The target is an iron-binding zinc finger CDGSH type domain-containing protein from Bacillales, with the sequence: MTSRTKHYTSDEIDVYFHPDRCTHVSECVKRLPSVFNPNNRPWVNPEQGTSDEIAYVIEKCPTGALEYVRKDKGIGEMPPENTIIEPQPDGVYFVTGNLHIKQDEHTIHCTRAALCSCGLSSNKPFCDDSHKENRK

The starting antibody Fv, numbered sequentially along each chain, is: VH: QVQLVQSGAEVKKPGSSVKVSCKASGGTFSNYEIHWVRQAPGQGLEYLGYIYPYDGTANYNEKFKGRVTITADKSTSTAYMELSSLRSEDTAVYYCARELAEEDFIAFDYWGQGTMVTVSS VL: DVVMTQSPLSLPVTLGQPASISCRSSQSLYNWLFGGLLYWFQQRPGQSPRRLIYKVSNRDSGVPDRFSGSGSGTDFTLKISRVEAEDVGVYYCMQELRSSLTFGQGTKLEIK

Folding the sequences together gives this model.
């Protein structure tokens, strides 16, 4: 299965959202509510923040459900020198690095991902919050 | 006023290709994903894929094994679906439908009139 | 792929009587941000599909209030409180949570 993607644009930056991934996006909403507001439609409004602010906040969201591409000559997201794998209490693995994730016949390139350890995801290897529906 | 107007009916031989067009009017073309759905005679609806004309992002149903290609021309506000290596089971009405890319999943508010593609020897 | 299963596949109804169509998905259609990503379409004979309901229960503009949608998780229902002659056609549920988008088999509504 390929990931469903939604796009949100401004003159300076494009934001991409993968709704079928584990979202853990509360940091985006807390840090930049003028841009990321779940009560708005659309819920992402890139024109309401600077490209630097948006890039910074997206990079703090560990799951890779949000990505961006700058159009303002600013530096895009850079992977860290070392690949980092952080196991979470709920069994999800947060991975940061220069990632080449094989999914079926495709390779997905990203710098941040939340990977499934529970086996229940419908978007393997990515977490899609399925583990939350089975944990009470 | 939103309209999606598709190209006319086609009759094709097995092994050939067909390219169906979908011209959009009303609204800003690049703000909408254009999705393609087909319906074999007497059958249900089957999803083919979509394109987002703003950046050219396209995604396809794996069942077609690379036989489908979806493209867009922003200058003419037209999306295209090309299906290659045609088989008799590809005989269907092909529809385009739109979805606003920046909204929260309000899919398929408008549909094209459909294009009948008949594959026969 | 998410399998969408409709029941019944054929639905003869007496004019003025209620009708109910079930749609079951092979996995939950819930998204924490957007709710249930389940849609209902009507296809009248010889026409393109028309959206009736988006995101489980939101009636489209111009759709009569005799149509209502409900459900959660994997189980969804479209109800018509009083069937009219113009309601003849095939009704499809669809999910948009997962790529590729998938439809139910369709329910053909006919007047007895």
């Amino acid at each position: 299965m390929t990931s469903r993607t939604k796009h949100y644009t401004s003159d300076e930056i494009d934001v991409y959202f993968h709704p079928d991934r584990c979202t853990h996006v509360s940091e985006c909403v807390k840090r930049l509510p003028s841009v990321f507001n779940p009560n708005n439609r659309p819920w992402v409004n890139p024109e309401q923040g600077t490209s630097d602010e948006i890039a910074y906040v997206i990079e703090k969201c560990p799951t890779g459900a949000l990505e961006y591409v700058r159009k303002d000559k600013g530096i895009g997201e850079m992977p860290p020198e070392n690949t980092i794998i952080e196991p979470q209490p709920d069994g999800v693995y947060f991975v940061t690095g220069n990632l080449h994730i094989k999914q079926d016949e495709h390779t997905i390139h990203c710098t941040r991902a939340a990977l499934c350890s529970c086996g229940l995801s419908s978007n393997k290897p990515f977490c899609d919050d399925s583990h939350k529906e089975n944990r009470k | 006023q939103v309209q999606l107007v598709q190209s006319g009916a086609e009759v094709k031989k097995p092994g050939s290709s067909v390219k169906v067009s979908c011209k959009a009017s009303g609204g800003t073309f690049s703000n909408y994903e254009i999705h393609w759905v087909r319906q074999a005679p007497g059958q249900g609806l089957e999803y083919l894929g979509y394109i987002y004309p703003y950046d050219g992002t396209a995604n396809y149903n794996e069942k077609f094994k690379g036989r489908v290609t979806i493209t867009a021309d922003k200058s003419t506000s037209t999306a295209y679906m090309e299906l290659s290596s045609l088989r008799s089971e590809d005989t269907a009405v092909y529809y385009c439908a739109r979805e606003l890319a920046e909204e929260d999943f309000i899919a398929f508010d408008y549909w094209g009139q459909g294009t009948m593609v008949t594959v026969s020897s | 792929d998410v399998v969408m299963t409709q029941s019944p596949l054929s639905l003869p109804v007496t004019l003025g009587q209620p009708a109910s169509i079930s749609c079951r998905s092979s996995q939950s259609l819930y998204n924490w941000l957007f709710g249930g990503l389940l849609y209902w379409f009507q296809q009248r004979p010889g026409q393109s599909p028309r959206r009736l309901i988006y995101k489980v229960s939101n009636r489209d503009s111009g759709v009569p209030d005799r149509f209502s949608g409900s459900g959660s998780g994997t189980d969804f229902t479209l109800k018509i409180s009083r069937v009219e002659a113009e309601d003849v056609g095939v009704y499809y549920c669809m999910q948009e949570l997962r790529s590729s988008l998938t439809f139910g088999q369709g329910t053909k509504l006919e007047i007895k």

All structures described here are computer models, and the effects on binding are predicted from them rather than measured.

The first mutant carries light-chain Asn31→His in CDR-L1, where the asparagine only grazes target Pro19. This variant is predicted to bind more strongly than the starting design and becomes the best design so far. The histidine lies against target Phe17 and Pro19 and hydrogen-bonds to the Pro19 backbone. Its ring probably suits the site because it can both cover a nonpolar surface and satisfy a polar backbone group.

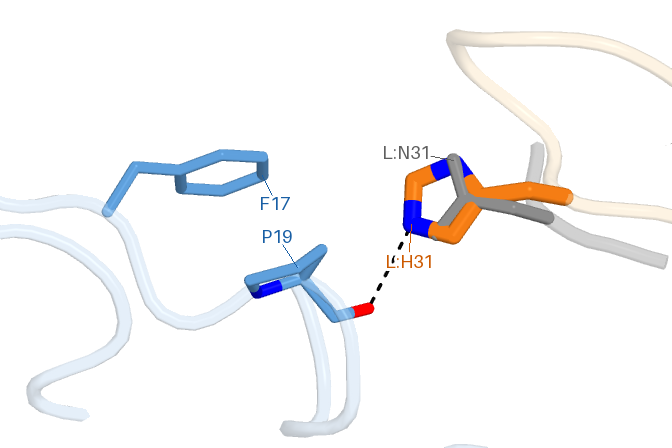
Light-chain Asn31→His is shown beside target Phe17 and Pro19, with the old side chain in gray, the new one in orange and target residues in blue. Throughout, dashed lines are the polar contacts of just the one model drawn; the text goes by what most predictions agree on, which may be fewer bonds.

Heavy-chain Asp55→Asn alters a CDR-H2 residue in marginal contact with target Tyr16. Predicted binding holds at about the same level, and the mutation is not retained. The asparagine hydrogen-bonds to Tyr16, but so does the aspartate in the starting model, which suggests that either an acid or an amide can serve here.

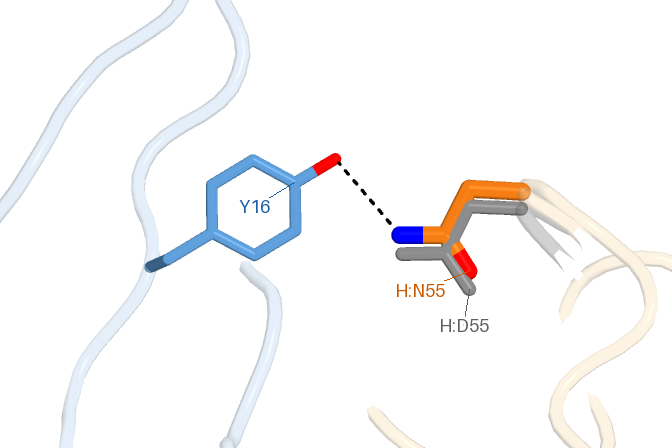
Heavy-chain Asp55→Asn is shown with target Tyr16.

In CDR-L3, light-chain Arg98→Gln replaces a residue that forms a salt bridge with target Asp128. Relative to the best design so far, it makes the antibody a better predicted binder, and it is carried forward. The glutamine rests against target Met1 and hydrogen-bonds to its backbone, while heavy-chain His35 and Phe105 gain contact with target Arg4. The benefit may come from this closer fit around the target's N-terminal segment.

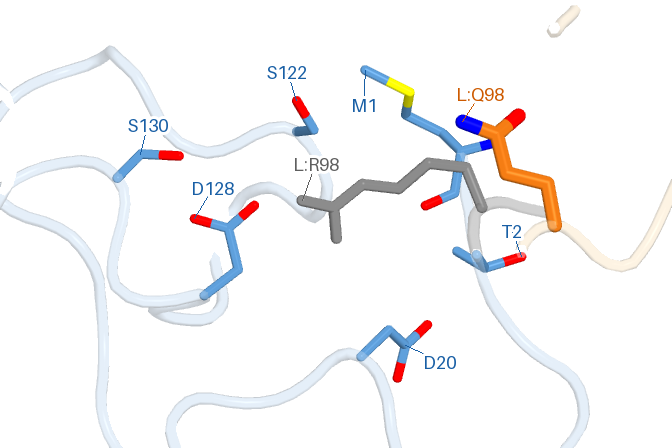
Light-chain Arg98→Gln is shown with target Met1, Thr2, Asp20 and Asp128.

Light-chain Glu96→Tyr changes a CDR-L3 glutamate that lies against target Arg4 and pairs with its charge. Predicted binding gets much worse, and the glutamate stays. The mutant cannot be placed reliably on the target, so its contacts are unknown. Loss of the salt bridge and crowding by the larger ring are both plausible causes.

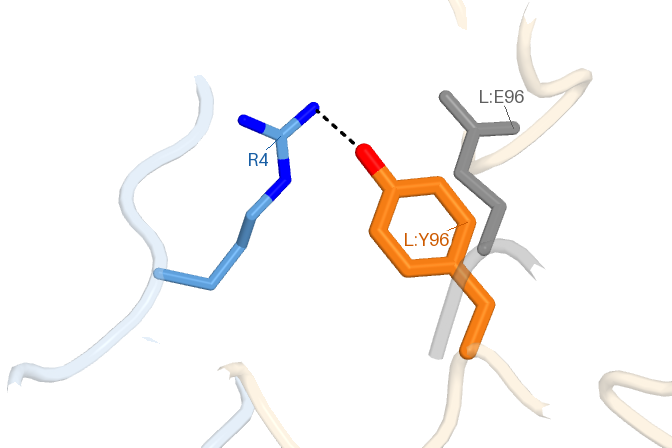
Light-chain Glu96→Tyr is shown with target Arg4.

The next mutant combines heavy-chain Asp104→Met/light-chain Trp32→Thr. The aspartate, in CDR-H3, contacts target Tyr8, Arg41 and Pro42 and hydrogen-bonds to Tyr8 and the Trp43 backbone. The tryptophan, in CDR-L1, covers target Thr23 and Val25 and hydrogen-bonds to Thr23. The variant is predicted to bind far less strongly than the best design so far and is set aside. The antibody shifts on the target, with the methionine against target Lys6, Phe17, Pro19 and Trp43, while the threonine keeps only the bond to Thr23. New nonpolar contact apparently fails to replace what is lost, although neither mutation can be blamed alone.

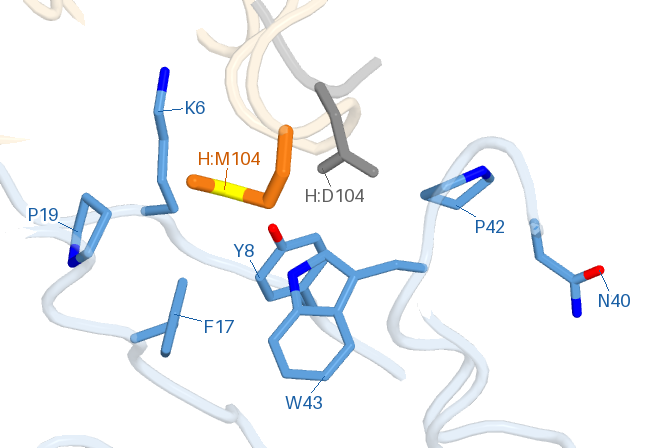
Heavy-chain Asp104→Met is shown with target Lys6, Tyr8, Phe17, Pro19, Pro42 and Trp43.

Light-chain Leu33→Tyr/Phe34→Thr alters neighbouring CDR-L1 residues that both press against target Phe17 and Trp43. The leucine also reaches target Pro38 and bonds through its backbone to Arg41, while the phenylalanine reaches target Pro19. Computed binding worsens sharply, and neither mutation is kept. No dependable model of the complex emerges, but enlarging one side chain while shrinking the other, and making both more polar, probably spoils the fit to this hydrophobic patch.

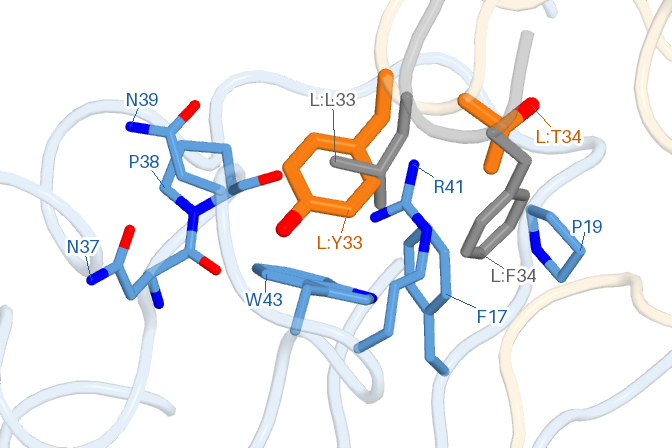
Light-chain Leu33→Tyr/Phe34→Thr is shown with target Phe17, Pro19, Pro38, Arg41 and Trp43.

Light-chain Leu33→Ile exchanges the same leucine, on target Phe17, Pro38 and Trp43, for its isomer. This makes the antibody a roughly equivalent predicted binder, and leucine remains. The isoleucine loses Pro38 but preserves the contacts with Phe17 and Trp43 and the backbone bond to target Arg41. The patch thus seems to tolerate different branching in an aliphatic side chain of the same size.

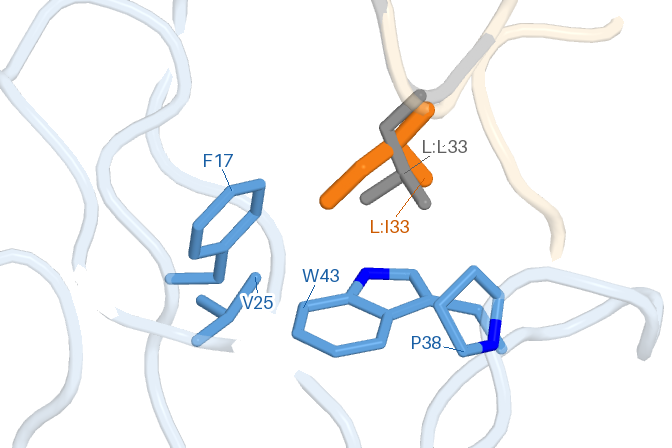
Light-chain Leu33→Ile is shown with target Phe17, Val25, Pro38 and Trp43.

Light-chain Phe34→Tyr/Glu96→Gly adds a hydroxyl to the ring on target Phe17, Pro19 and Trp43, and removes the side chain paired with target Arg4. For this pair, predicted binding gets worse, and the mutant is dropped. The tyrosine no longer reaches Trp43, and the glycine hardly meets Arg4, which also loses contact with heavy-chain His35 and Tyr50. A looser site around the arginine is a likely cause, though the tyrosine may contribute.

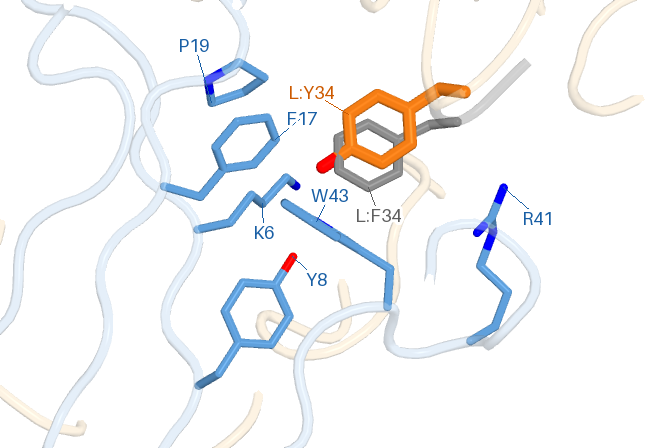
Light-chain Phe34→Tyr is shown with target Phe17, Pro19 and Trp43.

Light-chain His31→Phe replaces the histidine that sits on target Pro19 and hydrogen-bonds to its backbone. The variant is expected to bind far less strongly than the best design so far, so histidine is retained. The phenylalanine contacts target Phe17 and Pro19 but cannot form the hydrogen bond, and light-chain Phe34 loses its own contact with Pro19. Taken with the asparagine result, this suggests that the position needs a compact ring and a polar group together.

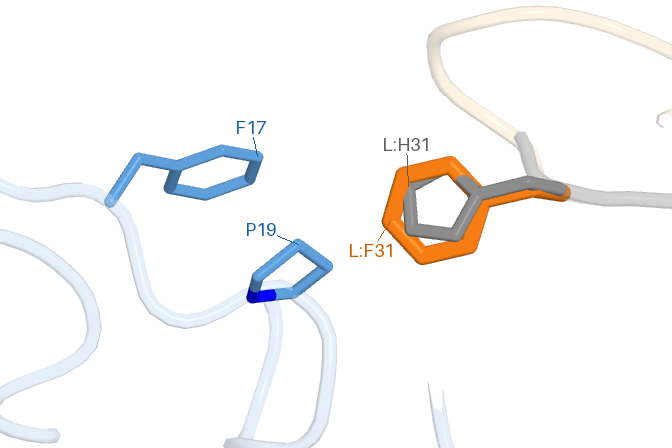
Light-chain His31→Phe is shown with target Phe17 and Pro19.

In CDR-H3, heavy-chain Glu99→Trp replaces a glutamate that forms salt bridges with target Arg4 and Lys6. Predicted binding worsens greatly, and the mutation is discarded. The bound arrangement is too uncertain to describe, but a bulky, neutral indole is presumably a poor substitute for a carboxylate beside these positive charges.

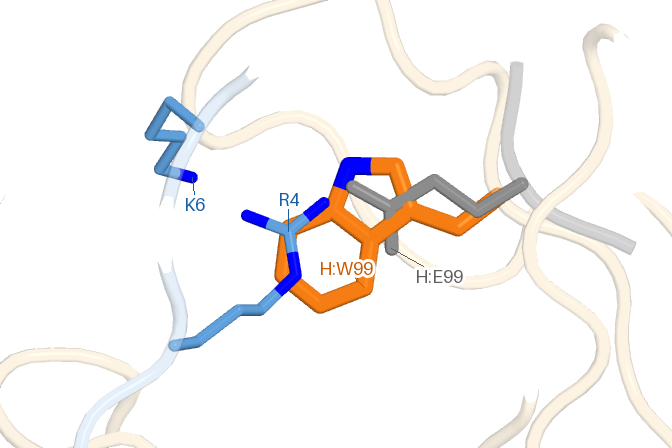
Heavy-chain Glu99→Trp is shown with target Arg4 and Lys6.

Heavy-chain Tyr54→Glu/light-chain Leu97→Asn changes CDR-H2 and CDR-L3 together. The tyrosine lies against target His7 and Asp14 and hydrogen-bonds to Thr9, Asp14 and Lys71, while the leucine's backbone bonds to target Ser3. The pair makes the antibody a much poorer predicted binder and is not adopted. There is no trustworthy structure to inspect, and the two effects cannot be separated. Losing the ring and placing a negative charge near target Asp14 could both be costly.

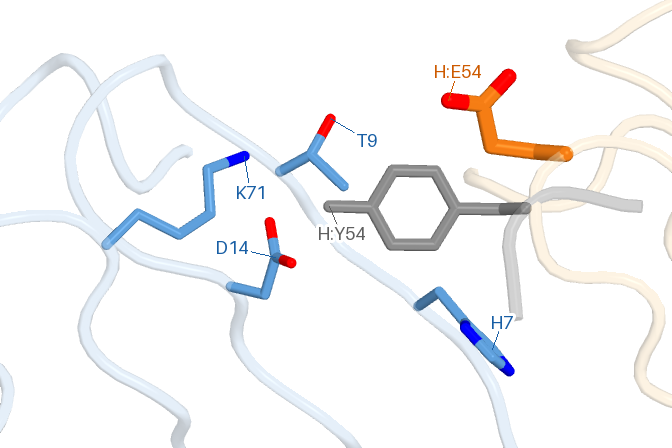
Heavy-chain Tyr54→Glu is shown with target His7, Thr9, Asp14 and Lys71.

Light-chain Leu101→Tyr enlarges a CDR-L3 residue that only brushes target Arg4. Here modelled binding gets worse, and leucine stays. The tyrosine gains a hydrogen bond to Arg4, but heavy-chain His35 and light-chain Glu96 no longer fit closely against that arginine. The added bond may therefore come at the expense of the surrounding packing.

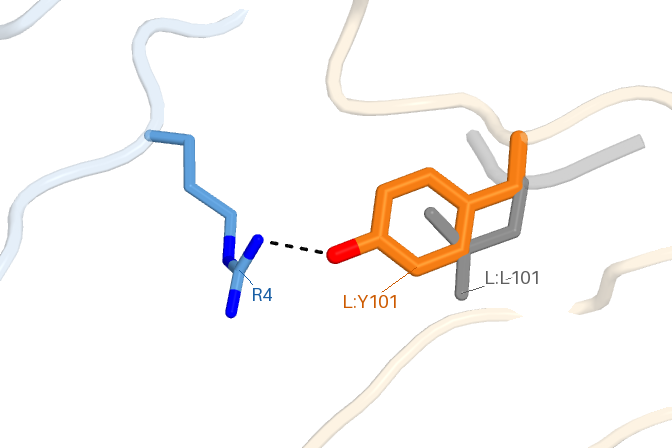
Light-chain Leu101→Tyr is shown with target Arg4.

Heavy-chain Tyr54→Phe removes only the hydroxyl from the tyrosine that contacts target His7 and bonds to Thr9, Asp14 and Lys71. This variant is predicted to bind less strongly than the best design so far and is not kept. The ring still meets His7, but the hydrogen bonds and the packing against Asp14 are gone. The hydroxyl appears to be what matches this residue to its polar surroundings.

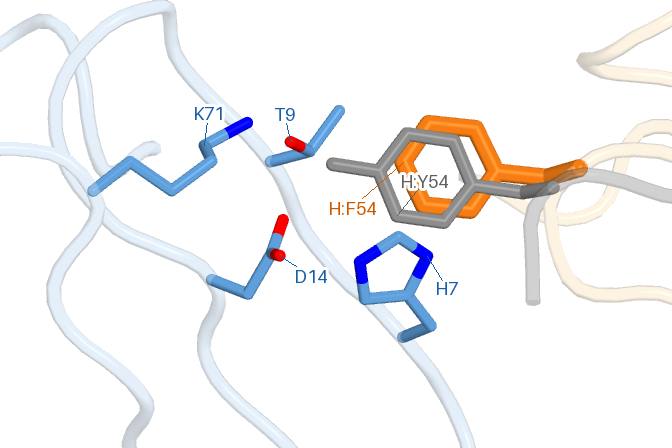
Heavy-chain Tyr54→Phe is shown with target His7, Thr9, Asp14 and Lys71.

Heavy-chain Asp104→Ile/light-chain Gln98→Ile replaces the aspartate bonded to target Tyr8 and the Trp43 backbone, along with the glutamine on target Met1. Predicted binding worsens severely, and both mutations are left behind. The antibody shifts, bringing heavy-chain Ile104 onto target Lys6, Pro19 and Trp43, and light-chain Ile98 onto target Pro19 and Asp20. As in the methionine mutant, heavy-chain Tyr54 loses hold of target Asp14. The recurrence suggests that the aspartate helps orient the antibody, although neither mutant changes it alone.

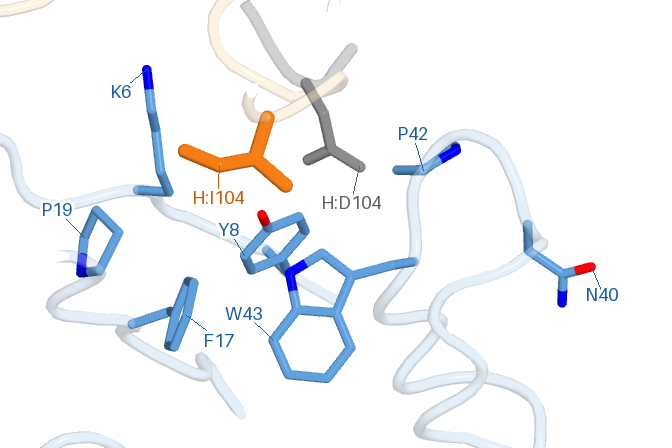
Heavy-chain Asp104→Ile is shown with target Lys6, Tyr8, Pro19, Pro42 and Trp43.

Heavy-chain Tyr54→Leu puts an aliphatic side chain in place of the tyrosine that engages target His7, Thr9, Asp14 and Lys71. Relative to the best design so far, it gives a poorer predicted binder, and tyrosine is retained. The leucine makes only glancing contact with Thr9, and heavy-chain Tyr52 loses its hydrogen bond to target His7. Leucine probably lacks both the reach and the polarity for this site.

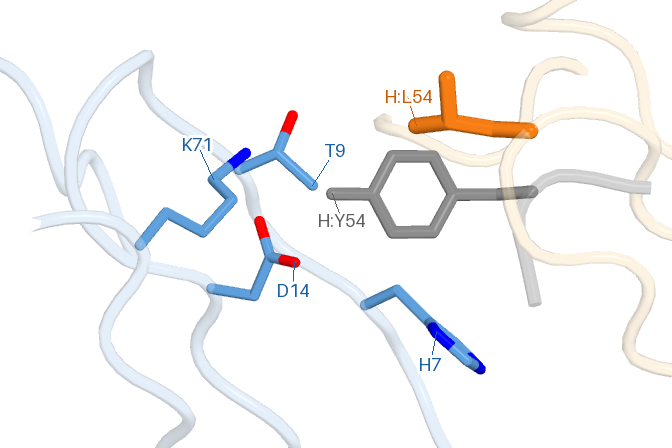
Heavy-chain Tyr54→Leu is shown with target His7, Thr9, Asp14 and Lys71.

Heavy-chain Glu33→Tyr/light-chain Gly36→Asn replaces a CDR-H1 glutamate that forms salt bridges with target Arg4 and Lys6, and a CDR-L1 glycine with no consistent target contact. With these mutations, predicted binding gets better, and both are carried forward. The tyrosine lies against Arg4 and hydrogen-bonds to the backbone of target Thr5, while the asparagine makes no lasting contact. Target Lys6 also loses its salt bridge with heavy-chain Glu99 but gains a bond to the backbone of heavy-chain Glu103. Packing and hydrogen bonding may outweigh the lost charge pairs, though an indirect effect of the asparagine on its loop cannot be excluded.

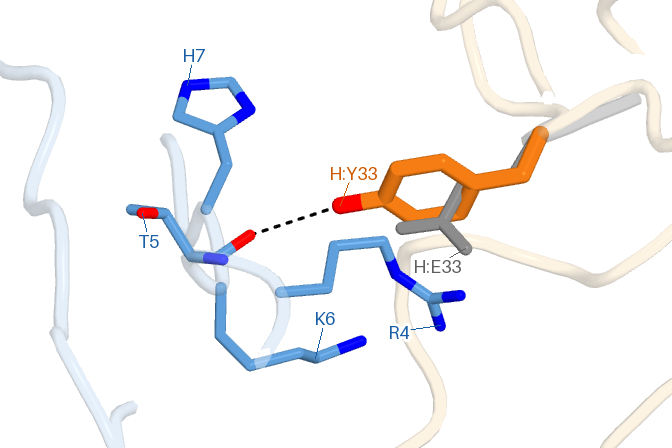
Heavy-chain Glu33→Tyr is shown with target Arg4, Thr5, Lys6 and His7.

The highest-ranked design of the series combines heavy-chain Glu33→Tyr with light-chain Asn31→His/Gly36→Asn/Arg98→Gln. It is predicted to bind far better than the starting design, and its interface is modelled with moderate confidence. Its sequence is: VH: QVQLVQSGAEVKKPGSSVKVSCKASGGTFSNYYIHWVRQAPGQGLEYLGYIYPYDGTANYNEKFKGRVTITADKSTSTAYMELSSLRSEDTAVYYCARELAEEDFIAFDYWGQGTMVTVSS VL: DVVMTQSPLSLPVTLGQPASISCRSSQSLYHWLFGNLLYWFQQRPGQSPRRLIYKVSNRDSGVPDRFSGSGSGTDFTLKISRVEAEDVGVYYCMQELQSSLTFGQGTKLEIK

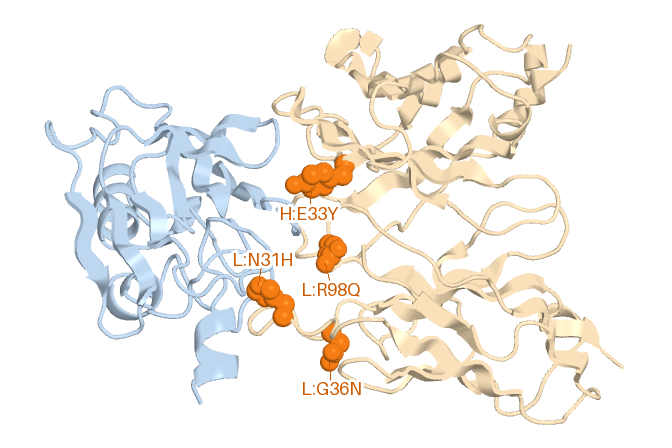
The final complex is shown with the target in pale blue, the antibody in pale orange and the side chains that differ from the start as orange spheres.

Overall, the predictions favor a binder that surrounds target Arg4 with both acidic and aromatic side chains. Heavy-chain Glu99 and light-chain Glu96 supply the charge, and heavy-chain Tyr33, Tyr50 and Phe105 supply the rings. On the hydrophobic patch of target Phe17, Pro19 and Trp43, they favor leucine or isoleucine at light-chain position 33 and histidine at 31, alongside light-chain Phe34, which is tested only in double mutants. The target's polar sites appear to want specific hydrogen-bonding partners: heavy-chain Tyr54 for target Asp14 and Lys71, and probably heavy-chain Asp104 for target Tyr8 and the Trp43 backbone.

The predictions argue against bulky replacements for heavy-chain Glu99 and light-chain Glu96 or Leu101, and against nonpolar side chains at light-chain position 31 and heavy-chain positions 54 and, less certainly, 104. They do not require every salt bridge to be kept, since the best design does without those of heavy-chain Glu33 and light-chain Arg98. Against this target, they favor a new contact mainly when the packing and hydrogen bonds around it are preserved or replaced.